Engineer: How does a nanobody hold a site that combines a helix bearing an exposed tyrosine with a strand edge rich in acidic side chains? It has to reconcile nonpolar packing, backbone hydrogen bonding and charge. The target is acylphosphatase from Methanofollis.

Target sequence: MKTIRVRVTGKVQHVGFRACTRKIATTLGIGGAVRNLQNGTVEIDATGDDAVLEKFLGMIYTCPRVVIRDLEIEDLPLSRYAEFSICRETGQ

Starting nanobody: EVQLVESGGRLVRTGGSLRLSCAASGFTVGTNIMGWFRQAPGKEREVVAAIIDSGGHTWHADFVKGRFTISRDNAKNTVYLQMNSLKPEDTAVYYCAALVRLTPHRRRLYWGQGTQVTVSS

The predicted pose of the binder on its target:
């Protein structure tokens, strides 16, 4: 079990990607969070076993109207999550 | 150099069947995420089916479930899309795509040139 941070580049904001990501993560039992970043990318933190995280990354590729051009993956210290949530943009 | 070359697109009648092929080079199909997308005139490109992990698990969009099947042949480094019970709304350019592992920390999407499928009434 490990925690990863994924930065997703492509046609990924304002196309339902965060909602799709949460649905996939919930189905797989992955805890974490997804948020839009100001540079137009999406950041995902996810905790799970290696095989489940691999499946998660494959399934977000299937989100409708989304085009993932690039994924950058960073290992983080293990973190526990009760669920997978969408982080709101602050009042900017 | 990563390359994806689709073939097999042609004109077929409603209710017909067709198999598309995607020959890959520059990476191993069996260890990367593979998919088929399509783009109809005036519409955005949409995912049709994918092989989502190294174990070969597949995913199919609801609008093609029961009719289309994605598969792979690792020995030939090739991915297929078997298309049955074709409908006029399946008319599109079909693209092979791969989310190729460049490093343990980076994956990048590559596209083929596309193959035209036309379904007539």
């Amino acid at each position: 079990m490990k925690t990863i941070r994924v930065r997703v580049t492509g046609k990924v904001q304002h196309v339902g990607f965060r909602a799709c990501t949460r649905k996939i993560a919930t189905t797989l039992g992955i805890g974490g969070a997804v948020r839009n970043l100001q540079n137009g990318t999406v950041e995902i933190d996810a905790t799970g076993d290696d095989a489940v995280l691999e499946k998660f990354l494959g399934m977000i590729y299937t989100c409708p109207r989304v085009v993932i051009r690039d994924l950058e993956i960073e290992d983080l210290p293990l973190s526990r999550y009760a669920e997978f949530s969408i982080c709101r943009e602050t009042g900017q | 150099e990563v390359q994806l070359v689709e073939s097999g697109g042609r004109l077929v009648r409603t209710g017909g069947s067709l198999r598309l092929s995607c020959a890959a080079s520059g990476f191993t199909v069996g260890t990367n995420i593979m998919g088929w997308f399509r783009q109809a005139p005036g519409k955005e490109r949409e995912v049709v089916a994918a092989i989502i992990d190294s174990g070969g698990h597949t995913w199919h969009a609801d609008f093609v479930k029961g009719r289309f099947t994605i598969s792979r042949d690792n020995a030939k480094n090739t991915v297929y899309l078997q298309m049955n019970s074709l409908k006029p709304e399946d008319t599109a350019v079909y693209y092979c795509a791969a989310l190729v592992r460049l490093t343990p920390h980076r994956r990048r999407l590559y596209w083929g040139q596309g193959t035209q499928v036309t379904v007539s009434s």

Analyst: The structures of the complexes and the effects on binding all come from computation, not measurement. Numbering runs sequentially along each chain, without an antibody scheme. Initially, the binder's CDR3 loop pairs with the strand, its His105, Arg107 and Leu109 making backbone hydrogen bonds to target Ile73, Leu71 and Arg69. Binder Ile33, Phe37 and Leu99 gather around target Tyr61 on the helix.

Engineer: What happens with tyrosine in place of His57 in CDR2, together with phenylalanine in place of Arg107 in CDR3?

Analyst: Predicted affinity is about the same, so the starting design remains the running best. Binder His57 has no steady contact, and tyrosine only grazes target Lys55. Phenylalanine keeps arginine's backbone bond and packing with target Leu71 and adds packing on Ile73, without evident benefit.

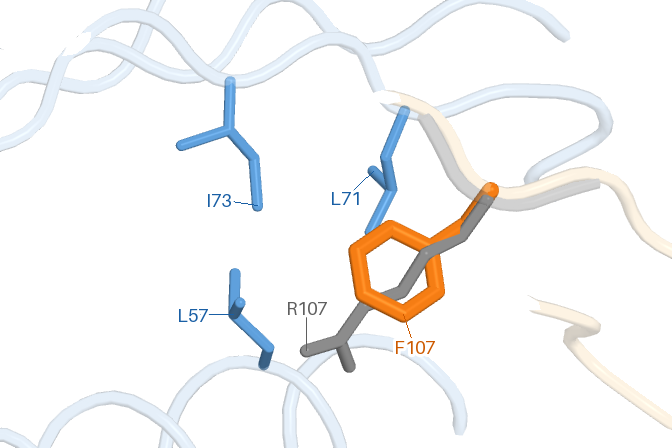
Phenylalanine (orange) in place of Arg107 (gray), with target Leu57, Leu71 and Ile73 in blue. The close-ups each come from a single predicted structure, whose polar contacts are dashed; the text counts only contacts that most of the models share.

Engineer: And isoleucine in place of Val29, in CDR1?

Analyst: The calculation is indifferent, and valine stays. Neither side chain makes lasting contact with the target, so the extra carbon has nothing there to cover.

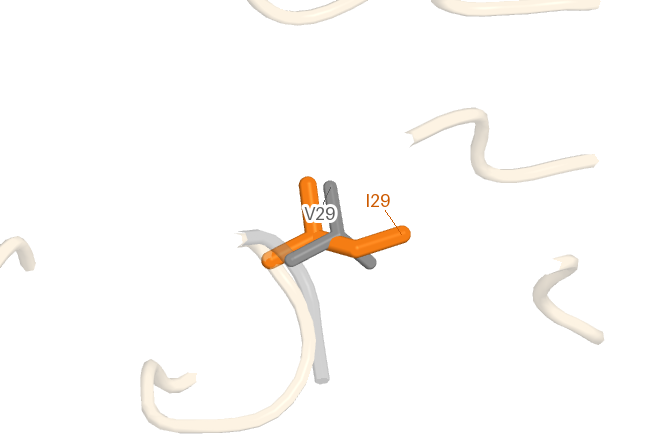
Isoleucine in place of Val29, with no target residue near enough to draw.

Engineer: What about leucine in place of Arg107?

Analyst: Predicted binding holds level, and arginine is retained. Leucine preserves the backbone bond and packing with target Leu71, which suggests that this pose needs no positive charge here.

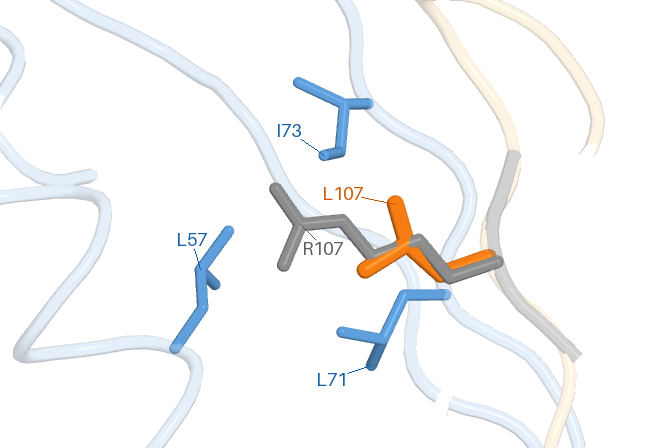
Leucine in place of Arg107, with target Leu57, Leu71 and Ile73.

Engineer: How does serine in place of Ile33, in CDR1, fare?

Analyst: Predicted affinity increases, making this variant the running best. Isoleucine lies against target Gly58 and Tyr61, whereas serine merely brushes Glu54, and the pose shifts. CDR3 slides two residues along the strand, so binder His105, Arg107 and Leu109 now pair with target Asp75, Ile73 and Leu71. The gain probably reflects that rearrangement more than any contact made by serine.

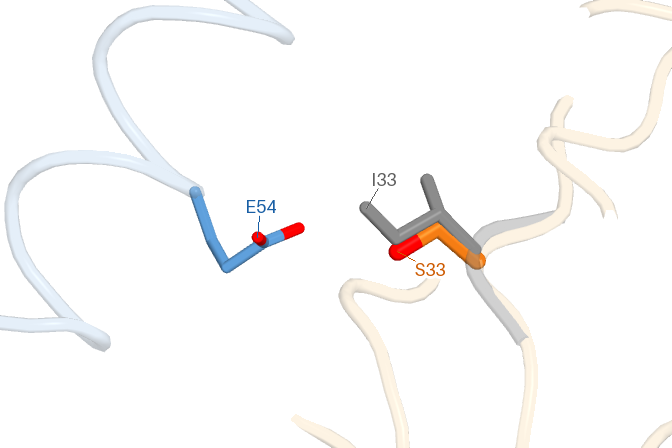
Serine in place of Ile33 near target Glu54, with the old binder laid onto the new pose.

Engineer: Building on that, what does serine in place of Trp59 do in CDR2?

Analyst: It makes no appreciable difference to predicted affinity and is not kept. Tryptophan rests on target Thr62, while serine finds no steady partner, so that packing seems dispensable in this pose.

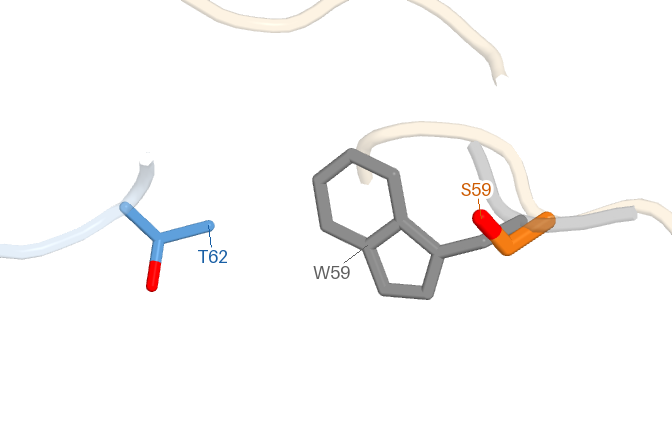
Serine in place of Trp59, with target Thr62.

Engineer: And phenylalanine in place of Leu99, in CDR3?

Analyst: That is predicted to impair binding, so leucine stays. Leucine contacts target Ile73; the ring instead meets Tyr61, Ile68 and Leu71 as the pose moves. Binder Val47 loses its packing on target Tyr61, and binder Ile52 trades target Glu54 for Gly58. Accommodating the ring may cost more than its new contacts return.

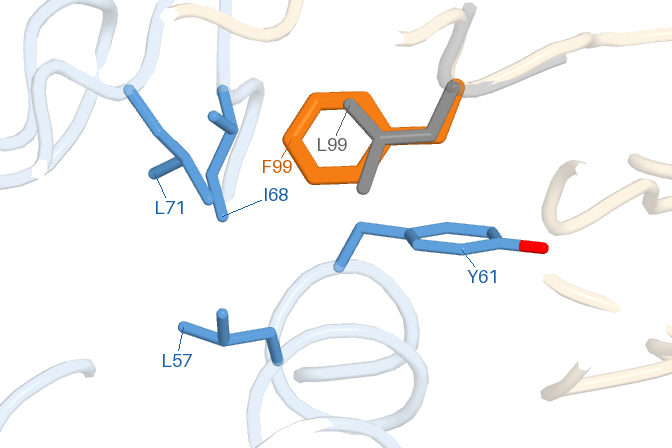
Phenylalanine in place of Leu99 near target Leu57, Tyr61, Ile68 and Leu71, with the old binder laid onto the new pose.

Engineer: What comes of tryptophan in place of Arg108, also in CDR3?

Analyst: A large predicted loss, and it is set aside. Arginine forms salt bridges with target Asp70 and Glu72 and lies along Glu72. A bulky, neutral ring cannot replace that charge pairing, though the variant cannot be placed reliably on the target, so its contacts are unknown.

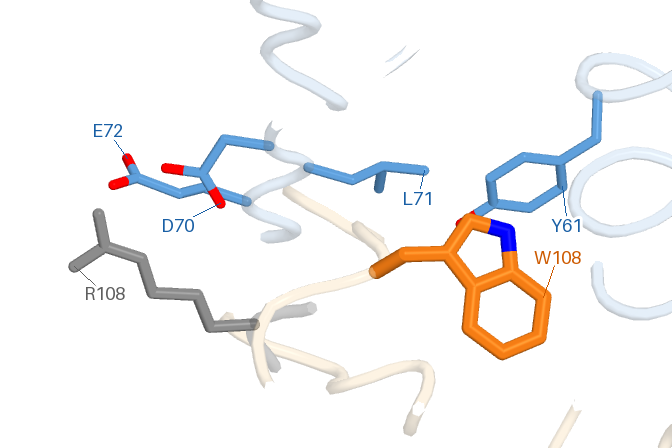
Tryptophan in place of Arg108, laid onto the earlier pose, with target Tyr61, Asp70, Leu71 and Glu72.

Engineer: And leucine in place of Arg108?

Analyst: Predicted affinity is lower than for the running best, which keeps arginine. Both salt bridges disappear, leucine makes no stable contact, and binder His105 stops packing against target Asp75. Since a smaller neutral residue also loses ground, charge probably matters here in this pose.

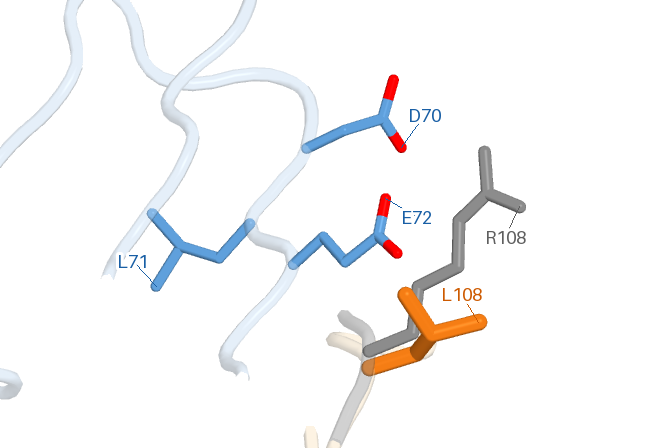
Leucine in place of Arg108, with target Asp70, Leu71 and Glu72.

Engineer: Suppose tyrosine goes in place of both Ile52 in CDR2 and His105 in CDR3?

Analyst: The pair is neutral in the calculation and is not carried forward. Packing by binder position 52 moves from target Glu54 to Lys55. Tyr105 gives up histidine's hydrogen bonds to target Asp75 and only skims it and Ile73. A new salt bridge from binder Arg106 to target Glu72 may compensate.

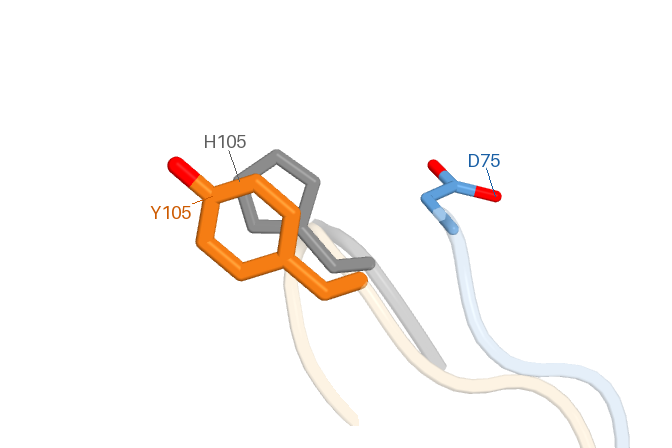
Tyrosine in place of His105, with target Asp75.

Engineer: What about glutamate in place of Ile52, with glycine in place of Arg107?

Analyst: Predicted affinity decreases sharply, and both are dropped. Glutamate loses isoleucine's packing on target Glu54 and scarcely reaches Ala51 and Lys55. Glycine forfeits arginine's salt bridge to target Glu54 and packing on Ile73, and its backbone bond moves from Ile73 to Leu71. Charge repulsion or a looser loop could contribute, but neither substitution is isolated.

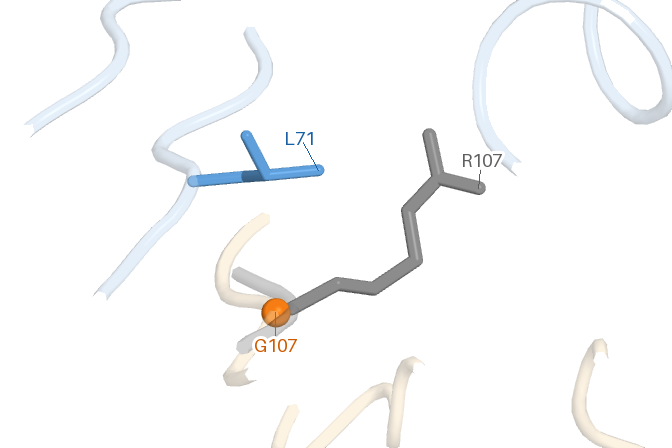
Glycine in place of Arg107 near target Leu71, with the old binder laid onto the new pose.

Engineer: And asparagine in place of His105?

Analyst: Little changes in predicted binding, so histidine remains. Asparagine keeps the backbone pairing and packing with target Asp75 but loses histidine's additional hydrogen bond, which apparently adds little.

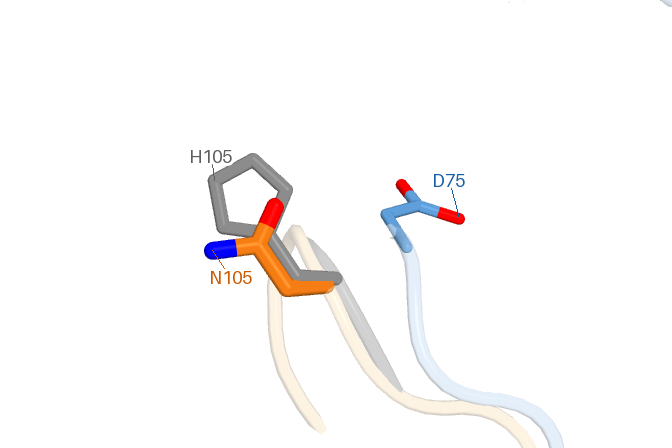
Asparagine in place of His105, with target Asp75.

Engineer: What does asparagine in place of Leu109 do, further along CDR3?

Analyst: It is predicted to improve binding, and this variant becomes the running best. Leucine packs against target Tyr61, Asp70 and Leu71. Asparagine packs against Tyr61 and Arg69 and hydrogen-bonds to Tyr61 and the Ile68 backbone. The pose shifts, returning its backbone pairing from target Leu71 to Arg69, while binder Ile52 settles onto target Gly58 and Met59. The amide plausibly helps by satisfying polar groups that leucine cannot.

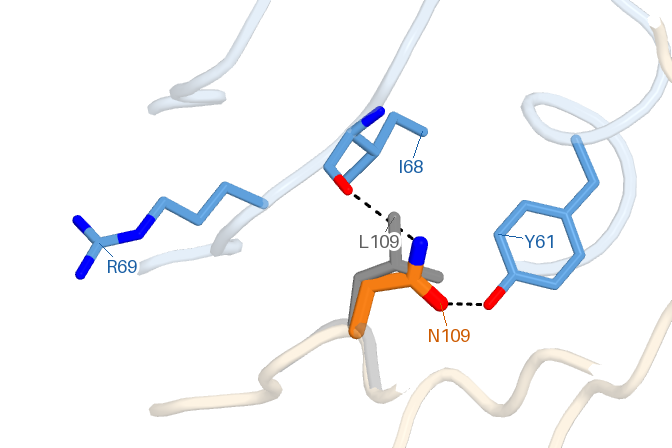
Asparagine in place of Leu109 near target Tyr61, Ile68 and Arg69, with the old binder laid onto the new pose.

Engineer: From there, what about isoleucine in place of Ser33, plus arginine in place of Gly55 in CDR2?

Analyst: Predicted affinity is higher, and both enter the running best. Serine by now contacts target Tyr61; the restored isoleucine covers Leu57 and Gly58 as well. Arginine just reaches target Ala51, where glycine has no partner. Binder Asp53 gains packing and Ser54 gains hydrogen bonds with target Glu54, which loses its salt bridges to binder Arg101 and Arg107. Better coverage of the helix may explain the gain, but neither substitution can take sole credit.

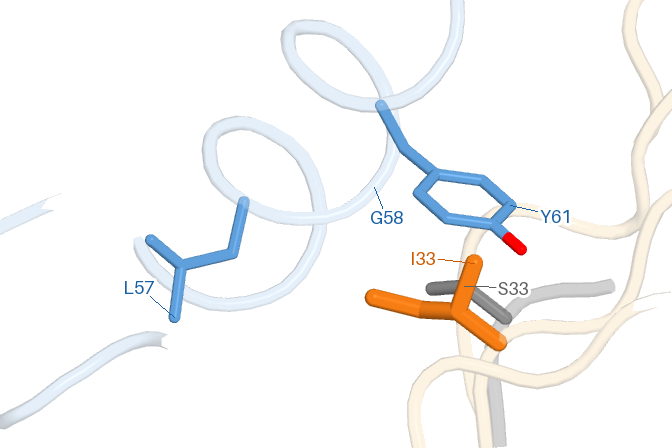
Isoleucine in place of Ser33, with target Leu57, Gly58 and Tyr61.

Engineer: How about tyrosine in place of Asp53, in CDR2?

Analyst: It is neither favored nor disfavored by the calculation, so aspartate stays. Tyrosine extends the packing from target Glu54 to Lys55, and the salt bridges to Glu54 return. However, binder Ile52 loses packing and Ser54 loses a backbone hydrogen bond, suggesting an even trade.

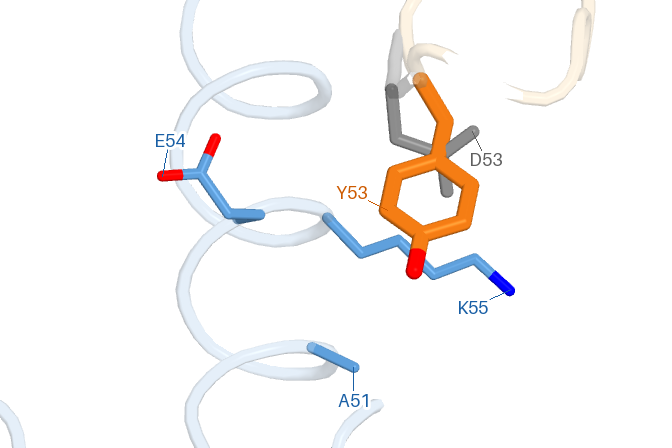
Tyrosine in place of Asp53, with target Ala51, Glu54 and Lys55.

Engineer: And valine in place of Ile33, with glycine in place of Arg108?

Analyst: Predicted affinity is essentially unchanged, and neither is adopted. Valine holds target Gly58 and Tyr61 but misses Leu57, while glycine loses the salt bridge and packing with Asp70. Arginine bridges only one acid in this pose, which may make it easier to spare. Renewed contacts from binder Arg101 to target Glu54 and binder Arg107 to target Ile73 could also compensate.

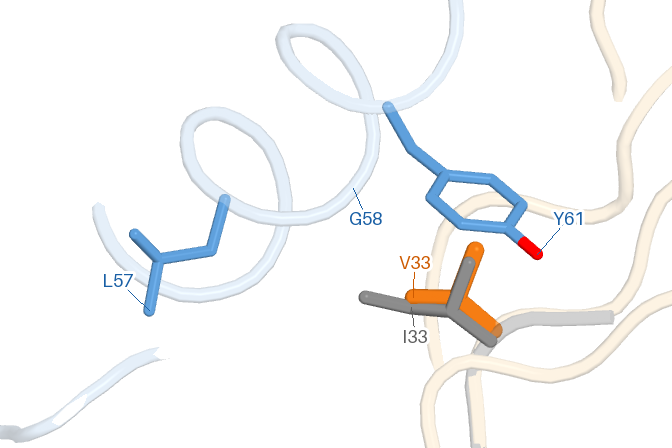
Valine in place of Ile33, with target Leu57, Gly58 and Tyr61.

Engineer: What follows from lysine in place of Arg106, in CDR3?

Analyst: No clear predicted gain or loss, so the running best stands. Arginine lightly touches target Asp70 and Leu71; lysine keeps the positive charge and packs against Asp70, apparently too small a difference to matter.

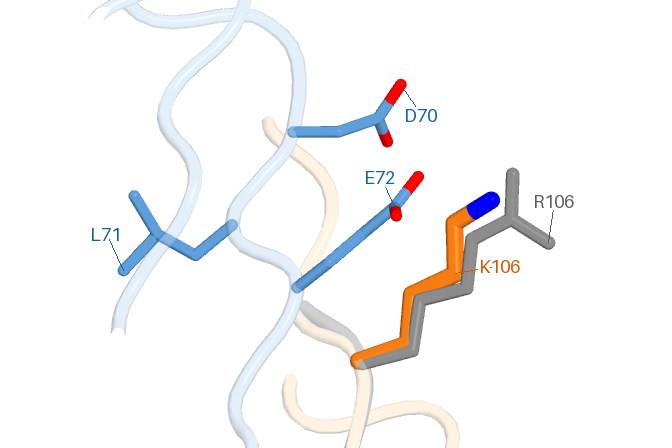
Lysine in place of Arg106, with target Asp70, Leu71 and Glu72.

Engineer: And asparagine in place of Asp53?

Analyst: Predicted binding is comparable, and aspartate is kept. Both residues lie against target Glu54. Removing a negative charge beside that acid brings no evident reward, even with a new salt bridge from binder Arg106 to target Asp70.

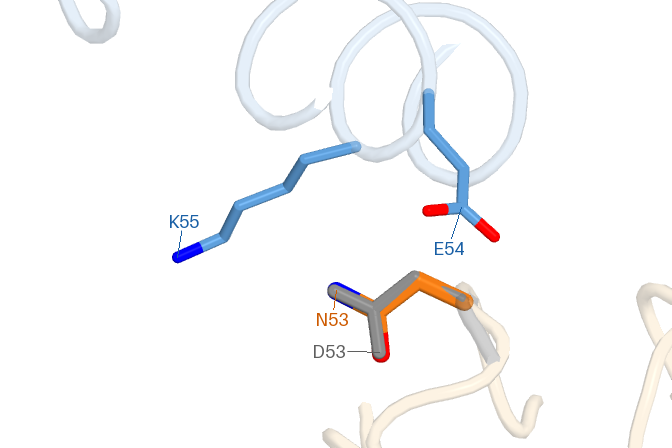
Asparagine in place of Asp53, with target Glu54 and Lys55.

Engineer: What about leucine in place of Ile33, with serine in place of Arg55?

Analyst: The calculation puts this variant about level with the running best, which stays. Leucine covers target Gly58 and Tyr61 but not Leu57, and serine loses the faint touch on Ala51. Target Glu54 exchanges its contacts with binder Asp53 and Ser54 for salt bridges to Arg101 and Arg107, seemingly an equivalent arrangement.

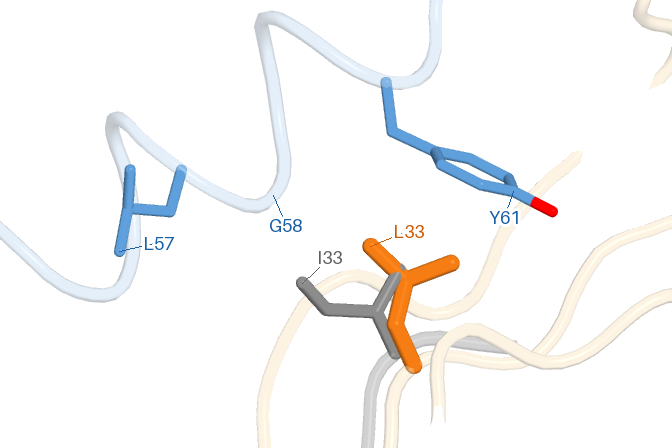
Leucine in place of Ile33, with target Leu57, Gly58 and Tyr61.

Engineer: Which design is best overall?

Analyst: The one with arginine in place of Gly55 and asparagine in place of Leu109, position 33 having returned to isoleucine. Its predicted affinity is far higher than the starting design's, and its interface is modelled with confidence.

Final sequence: EVQLVESGGRLVRTGGSLRLSCAASGFTVGTNIMGWFRQAPGKEREVVAAIIDSRGHTWHADFVKGRFTISRDNAKNTVYLQMNSLKPEDTAVYYCAALVRLTPHRRRNYWGQGTQVTVSS

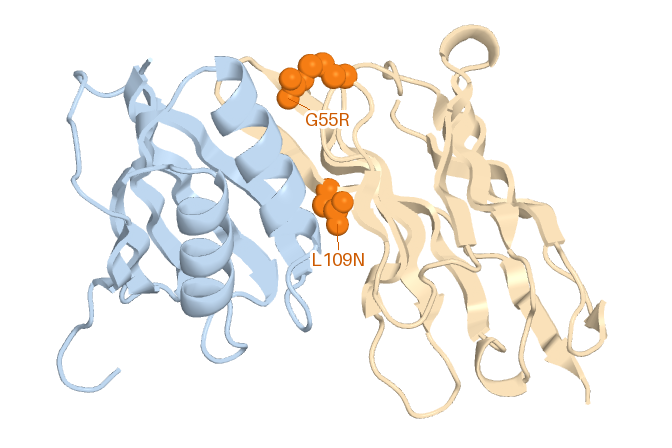
The final complex, with the target pale blue, the binder pale orange and side chains that differ from the start as orange spheres.

Engineer: So what does this target want from a binder?

Analyst: The predictions favor CDR3 backbone pairing with the strand through positions 105, 107 and 109. The first two tolerate several side chains, while 109 does better with a small amide that hydrogen-bonds to target Tyr61 and the Ile68 backbone. On the helix, the favored design surrounds Tyr61 with binder Phe37, Leu99 and an aliphatic residue at 33, although serine is preferred there while 109 is leucine. Nonpolar Ile52 covers target Gly58 and Met59, and polar partners from CDR2 or CDR3 attend to target Glu54.

Arginine is the safest choice at binder position 108, especially when it bridges both target Asp70 and Glu72. The predictions disfavor tryptophan or leucine there, phenylalanine at 99, and glutamate at 52 combined with glycine at 107. Those losses all arise from the design with the shifted strand pairing, so each preference needs rechecking when the pose moves.